The target was Mediator of RNA polymerase II transcription subunit 18, from Glomerellales.

Target sequence: MYELFLTTLVDDDDIQAACSVLGGLCAMPAWQSLHRVLYFKGPGKPGGISNQTSIVKTPRKDIQMLWKDLHQQLSRQSYILQARYEVFKDKDFGPTAPEVDFNARPGTLRWTDFPDPPQVRSSVTQRKKTEIWDQRNLLSVMKDNNYQFKSEAIEETYQFFREDLANIRRELEGVFEFKTFDRRIHDTRVAVEMRNAPAPLPQVMTITDQR

Starting nanobody, numbered sequentially along the chain: QVQLQESGGGLVQAGGSLRLSCAASGGTSKLYLMAWFRQAPGKAREFAAGISVQYDMADYEDSVKGRFTISRDNAKNTMYLQMNSLKPEDTAVYYCAAGTATGWYDISDEDDYAYWGKGTQVTVSS

Predicted starting complex, target first:
Amino acid sequence: MYELFLTTLVDDDDIQAACSVLGGLCAMPAWQSLHRVLYFKGPGKPGGISNQTSIVKTPRKDIQMLWKDLHQQLSRQSYILQARYEVFKDKDFGPTAPEVDFNARPGTLRWTDFPDPPQVRSSVTQRKKTEIWDQRNLLSVMKDNNYQFKSEAIEETYQFFREDLANIRRELEGVFEFKTFDRRIHDTRVAVEMRNAPAPLPQVMTITDQR
Amino acid sequence: QVQLQESGGGLVQAGGSLRLSCAASGGTSKLYLMAWFRQAPGKAREFAAGISVQYDMADYEDSVKGRFTISRDNAKNTMYLQMNSLKPEDTAVYYCAAGTATGWYDISDEDDYAYWGKGTQVTVSS
């Protein structure tokens, strides 16, 4: 499935102001979520992905199709994969937080392709994306397929929705300067080149048409 | 404070094996990362192998993959580096490192490691 988006960077000190602007423009409070994201680098020789250890019960047909499609993508080229786990400030952090077995905890496997080449005079980014939710044994699947653990991030996300995305884009361009997607900041810096990495991943306010 | 003590270095012939140990003691901070870095004569210190304590997941520098194996003994709070098929290019001072960072970290980035041992010499002769 393809996603289309615009991106910009917002300094940490400006996040509250940005959320206030988006809340006003979208007439809604943010949908907040927090994820622990584990990044895995694929093997040098692409070999697809086997999900034998992630199958728990009767697999859904749509989930089987997602794994099949992902296998085809990962047979052609090596990628960075994400294992994503929703976490909660009051349960999963602090000195009394329990240790978590991430093979037992359900997570989302996320793959994104390299972005399509930018079109002339366009800052809109287009890329393929596959997400496979409610999967167990993801760490074992990564290990069994020779994916190497590289890094971890805690992502705090604030989402806002509005139906007339074309009109909201013009309003947002009055407040934000959207730039051509720089993979080094969002994907490459996080997943591949973590040596001397900057502070935690900036809060990127990406506009997507999600139905 | 956490103290790290390396052992197991020495002189070995090419093709031989060594096992390095790193014992962590002291301190009350939870360790999330442990790694071996190495510094060859005249070169910058570089990542060799590391392990995420929380996930028990290892990573290796490309030149040591398949030859080096990092492991941990949770009960002894000790990390090991099994080094097989050693080459003269593996000659270096090997440093044990440990990190307490949570949230954002990169297992191969020395800036994410707060505690360091004094190092142990590994010399591989031709």

All structures and binding outcomes here were predicted by computation, and none was measured.

## Variant 1: Gly103→Ile

The starting binder, the first reference, had no reliable placement on the target, so its CDR3 residue Gly103 had no assignable contacts. Gly103→Ile was predicted to bind worse. The variant could not be placed either, leaving the loss unexplained.

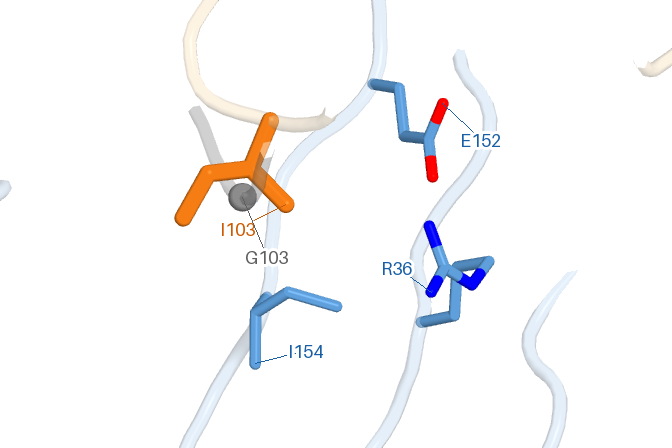
Gly103→Ile near target Arg36, Glu152 and Ile154, with old side chains gray, new ones orange and target residues blue in all close-ups. Here and below, any dashes link polar atoms that lie close in one sampled model; the text follows the consensus of the predictions, so the two can differ.

## Variant 2: Met57→Leu + Trp104→Thr

This pair changed CDR2 and CDR3 of the same unplaced reference. The modelled interface improved, and the variant became the reference. A defined pose emerged: binder Leu57 lay against target Phe40 and Phe149, while Thr104 touched target Ala153 and hydrogen-bonded to the backbone of Ile154. Leucine plausibly suited the aromatic patch, and the smaller threonine may have let CDR3 approach the target strand, but neither mutation was tested alone.

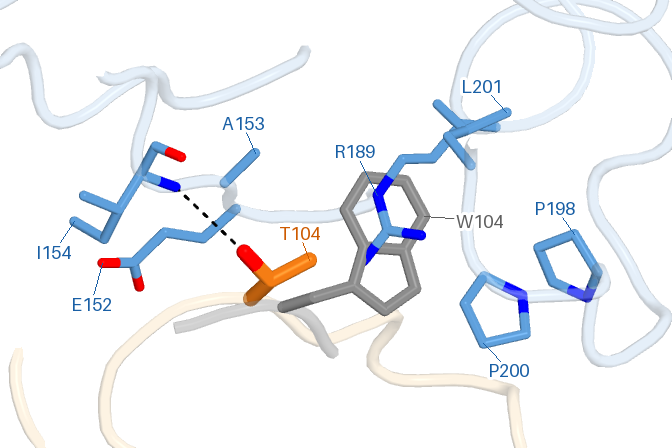
Trp104→Thr with target residues including Glu152, Ala153 and Ile154.

## Variant 3: Tyr55→Ala + Asp106→Asn

Binder Tyr55, in CDR2, sat among target Leu38, Phe102 and Leu139 and hydrogen-bonded to Glu152. Asp106, in CDR3, touched target Ser151. Replacing both was predicted to be very harmful, and no dependable pose remained. Losing tyrosine's ring and hydroxyl was the likelier cause, although the asparagine could have contributed.

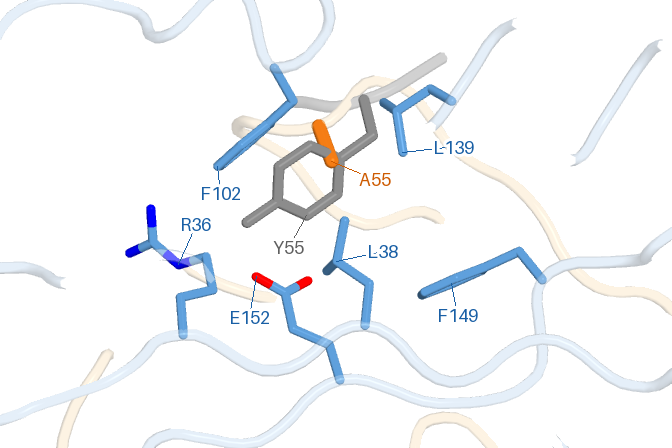
Tyr55→Ala amid target Leu38, Phe102, Leu139 and Glu152.

## Variant 4: Thr104→His + Asp109→Pro

In CDR3, Thr104 engaged target Ala153 and Ile154, whereas Asp109 had no consistent partner. With histidine and proline there, the modelled interface deteriorated sharply and the placement became uncertain. The ring may have fitted poorly beside the strand, or proline may have restricted the loop's shape.

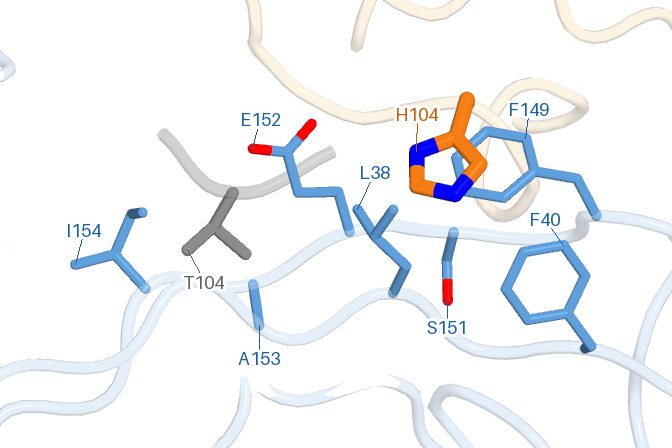
Thr104→His laid onto the earlier pose, near target Glu152, Ala153 and Ile154.

## Variant 5: Asp106→Pro + Asp111→Lys

Of these two CDR3 aspartates, only Asp106 had a steady contact, with target Ser151. The variant was predicted to bind far worse and could not be reliably positioned. Proline lacks a backbone hydrogen-bond donor and might have distorted the loop, though the charge reversal could also have mattered.

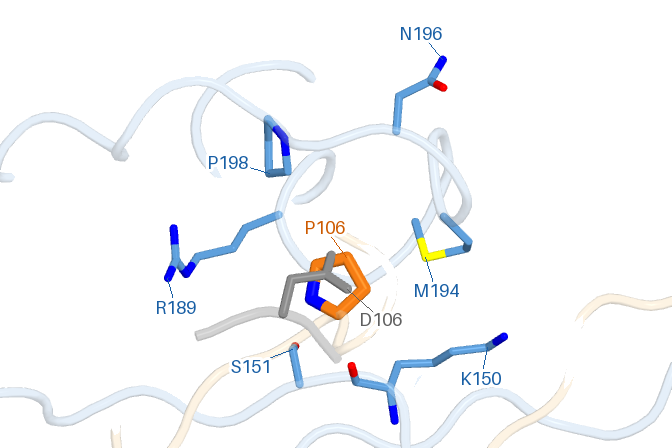
Asp106→Pro laid onto the earlier pose, near target Lys150 and Ser151.

## Variant 6: Thr104→Tyr + Ser108→Tyr

Tyrosines replaced binder Thr104, the partner of target Ala153 and Ile154, and Ser108, a CDR3 residue without lasting contacts. Predicted binding was much worse, with no settled pose. Tryptophan, histidine and tyrosine at 104 had now all appeared in unplaced designs, suggesting little room for a ring, although each comparison included a second mutation.

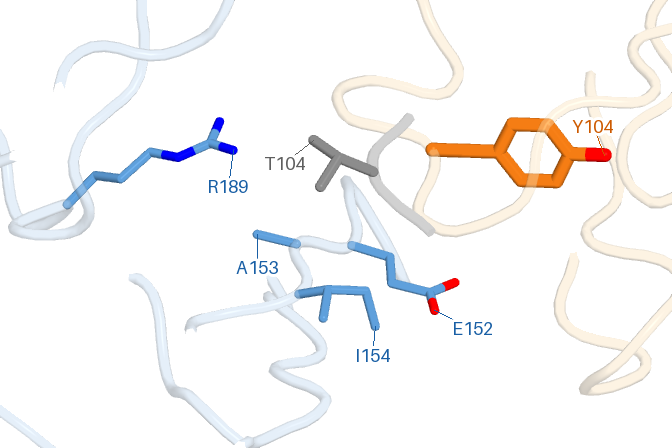
Thr104→Tyr beside target Glu152, Ala153, Ile154 and Arg189.

## Variant 7: Ser52→Asp

Ser52 in CDR2 rested against target Phe149. Aspartate here was by itself predicted to be very harmful, and the binder lost its defined placement. A carboxylate is costly to strip of water, and a phenyl ring probably offered nothing in return.

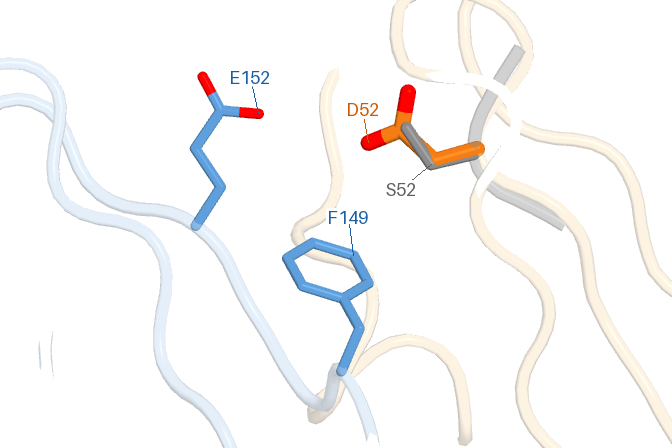
Ser52→Asp laid onto the earlier pose, beside target Phe149 and Glu152.

## Variant 8: Asp106→Ser

Binder Asp106, which leaned on target Ser151, was shortened to a neutral serine. This variant was predicted to bind better and became the reference. Ser106 only grazed target Lys150, Ser151 and Val192, and binder Ile107 left target Phe149. CDR2 gained contacts, however: Tyr55 reached target Phe149, while Leu57 and a backbone hydrogen bond from Asp56 engaged target Lys143. The smaller residue may have let the binder settle more favorably.

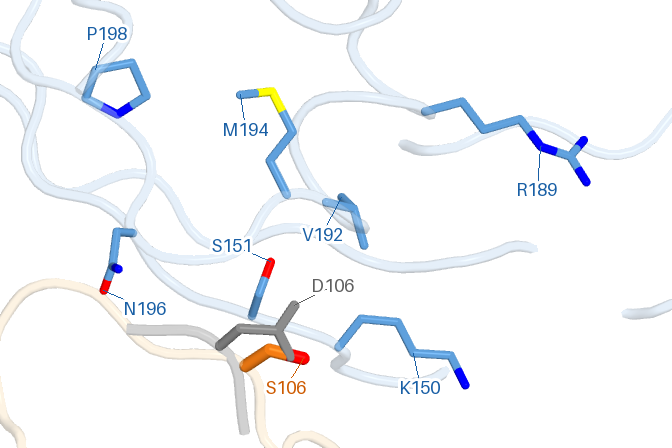
Asp106→Ser with target residues including Lys150, Ser151 and Val192.

## Variant 9: Val53→Leu + Gln54→Arg

In CDR2, Val53 had no regular partner, and Gln54 brushed target Arg36 and Phe102. The pair of mutations was predicted to be harmless but offered no gain and was not kept. Arg54 formed a salt bridge with target Glu152 while approaching the positive Arg36, so attraction and repulsion may have cancelled. Binder Leu57 also lost contact with target Leu139.

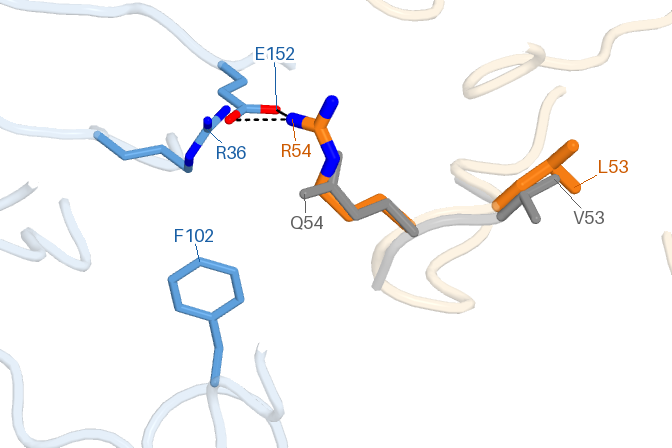
Val53→Leu + Gln54→Arg near target Arg36, Phe102 and Glu152.

## Variant 10: Asp59→Glu + Asp111→Tyr

Asp59 in CDR2 formed a salt bridge with target Lys150, while binder Asp111 had no stable contact. The modelled interface deteriorated greatly. Glu59 nevertheless kept the bridge and touched target Gln148, which binder Lys65 no longer reached, and Tyr111 skimmed target Asn196. These modest changes did not explain so large a loss.

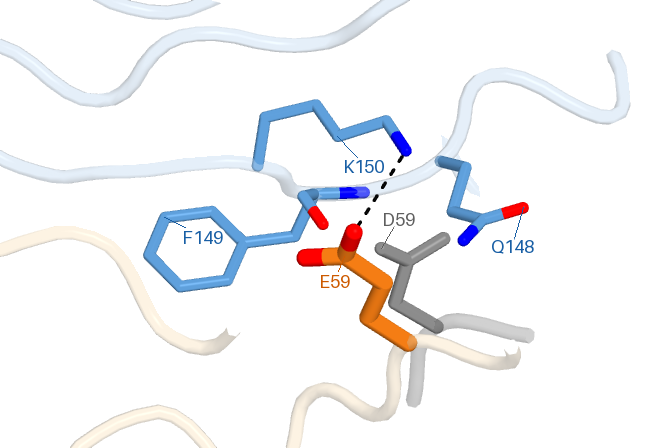
Asp59→Glu beside target Gln148, Phe149 and Lys150.

## Variant 11: Leu57→Glu

Binder Leu57 lay against target Phe40, Leu139, Lys143 and Phe149. With glutamate in its place, the binder was predicted to bind far worse and had no trustworthy pose. Despite the nearby lysine, this mostly hydrophobic patch apparently disfavored an acid, as it had at position 52.

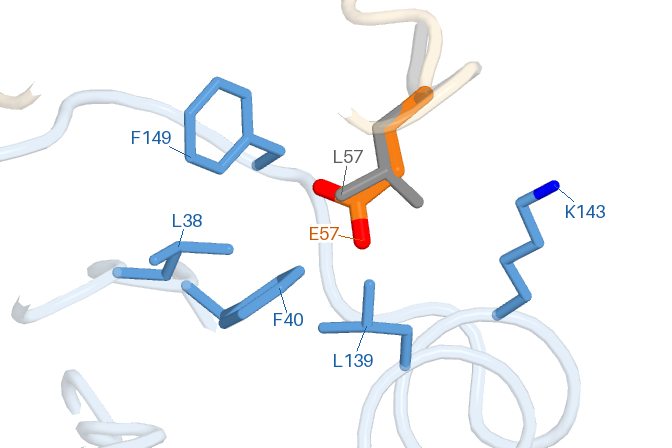
Leu57→Glu laid onto the earlier pose, among target Phe40, Leu139, Lys143 and Phe149.

## Variant 12: Thr104→Met + Tyr105→Asn

In CDR3, Thr104 touched target Ala153, and Tyr105 lay on target Phe149 and Glu152, hydrogen-bonding to the latter. Changing both was predicted to be strongly harmful. Met104 kept Ala153 and reached target Val192 and Pro200. Asn105 preserved the hydrogen bonds but lost Phe149, which binder Ile107 now touched. The missing aromatic packing may have been decisive, though methionine's effect was not separated.

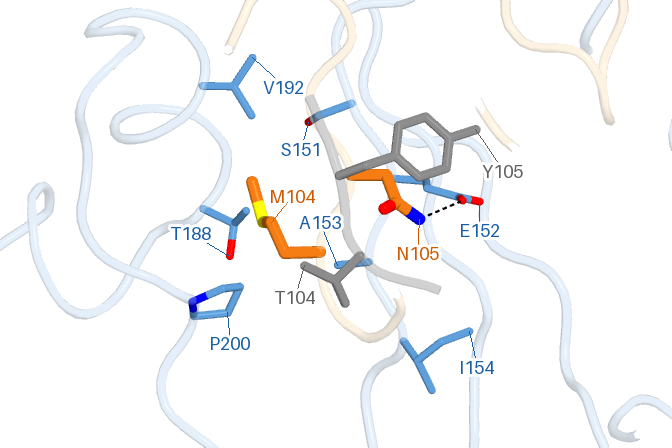
Thr104→Met + Tyr105→Asn near target Glu152, Ala153, Val192 and Pro200.

## Variant 13: Thr102→Val + Ser106→Asp

Thr102 in CDR3 made a backbone hydrogen bond to target Arg36, and Ser106 lightly met target Lys150, Ser151 and Val192. The variant was predicted to bind much worse. Asp106 gained a salt bridge to target Arg195, but Val102 lost Arg36 and binder Tyr55 left target Phe149. Restoring aspartate probably undid the benefit of variant 8, and valine may have added to the cost.

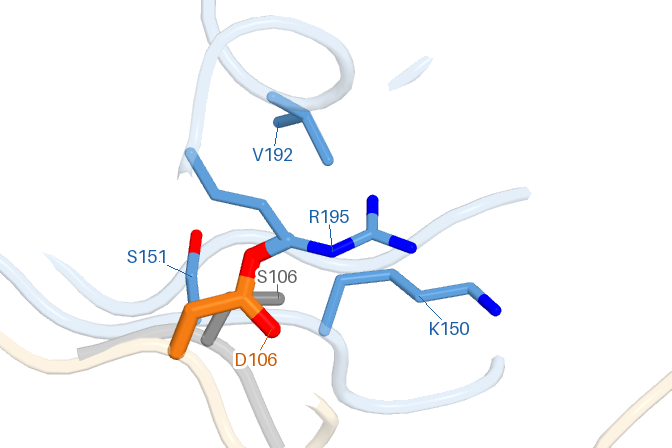
Ser106→Asp beside target Lys150, Ser151, Val192 and Arg195.

## Variant 14: Asp111→Ser

Binder Asp111 had no persistent target contact. Serine left predicted binding about the same, and the reference stood. Ser111 found no partner either, which probably explained the tolerance, although binder Leu57 slipped from target Leu139.

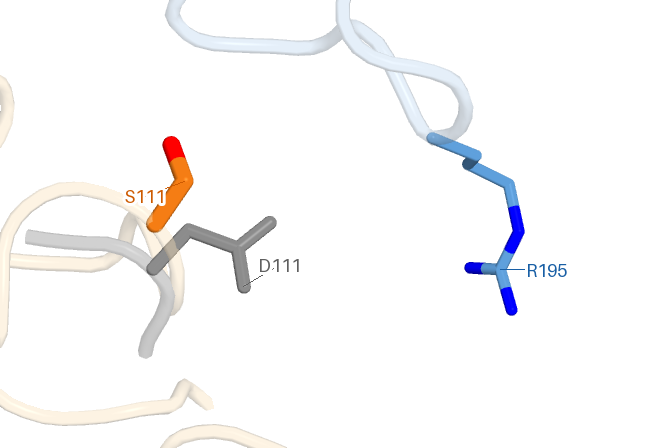
Asp111→Ser shown with target Arg195.

## Variant 15: Gly103→Arg + Asp112→Gly

In CDR3, Gly103 lay at the edge of contact with target Glu152, Ala153 and Ile154, while Asp112 had no steady partner. The modelled interface deteriorated severely. Arg103 only grazed Glu152, and binder Leu57 lost target Leu139, though binder Asp109 gained target Asn196 and Ala197. Together with variant 1, this suggested that position 103 needed glycine's small size or flexibility, without clearing the second mutation.

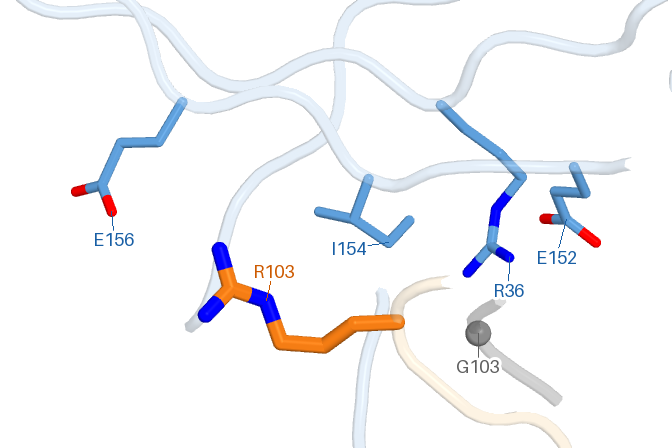
Gly103→Arg near target Arg36, Glu152, Ile154 and Glu156.

## Variant 16: Leu57→Ala + Asp109→Gly

Binder Leu57 contacted target Phe40, Leu139, Lys143 and Phe149, whereas Asp109 had no firm contact. Shrinking both was predicted to be helpful, and this variant became the reference. Ala57 retained only Phe149, and Gly109 brushed target Asn196. Binder Gln54 gained a hydrogen bond to target Arg36 and Ile107 shifted its packing from target Lys150 to Phe149, while binder Asp56 and Lys65 lost their links to target Lys143 and Gln148. Less bulk or a more flexible CDR3 may have reseated the loops, but neither mutation could be credited alone.

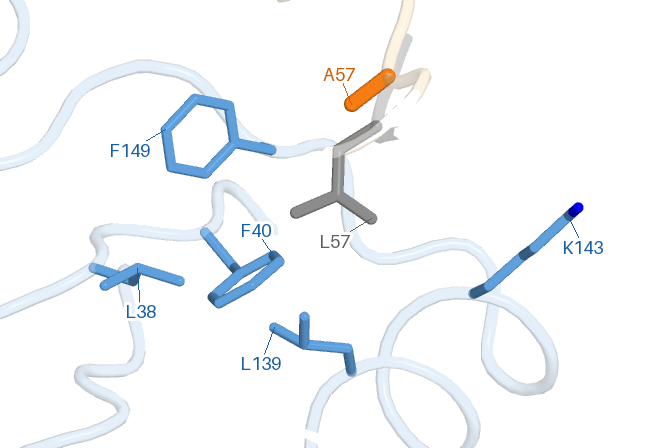
Leu57→Ala among target Leu38, Phe40, Leu139, Lys143 and Phe149.

## What the target favored

The best design was variant 16, predicted to bind far better than the start, with moderate confidence in its modelled interface. It carried Met57→Ala + Trp104→Thr + Asp106→Ser + Asp109→Gly.

Final sequence: QVQLQESGGGLVQAGGSLRLSCAASGGTSKLYLMAWFRQAPGKAREFAAGISVQYDAADYEDSVKGRFTISRDNAKNTMYLQMNSLKPEDTAVYYCAAGTATGTYSISGEDDYAYWGKGTQVTVSS

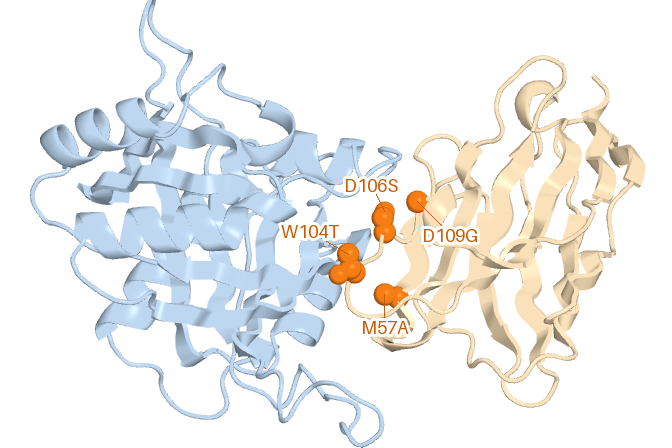
The final complex, with the target pale blue, the binder pale orange and side chains that differ from the start as orange spheres.

The predictions favored a CDR3 running along the target strand from Lys150 to Ile154, held by backbone hydrogen bonds from binder Gly103, Tyr105 and Ile107. That arrangement went with glycine at 103, a compact threonine at 104, an aromatic ring at 105 and a small neutral serine at 106.

Target Phe149 formed a hydrophobic hub for binder Ser52, Tyr55, Ala57, Tyr105 and Ile107. Small uncharged residues served at 52 and 57, while Tyr55 combined broad nonpolar packing with hydrogen bonds to target Arg36 and Glu152. Salt bridges joined binder Asp59 to target Lys150 and binder Asp112 to target Arg195.

Single mutations argued against acids at binder positions 52, 57 and 106 and against bulk at 103. Paired mutations warned, less conclusively, against large residues at 104, proline in CDR3 and removal of Tyr55 or Tyr105. Added contacts, even a salt bridge, did not by themselves ensure better predicted binding.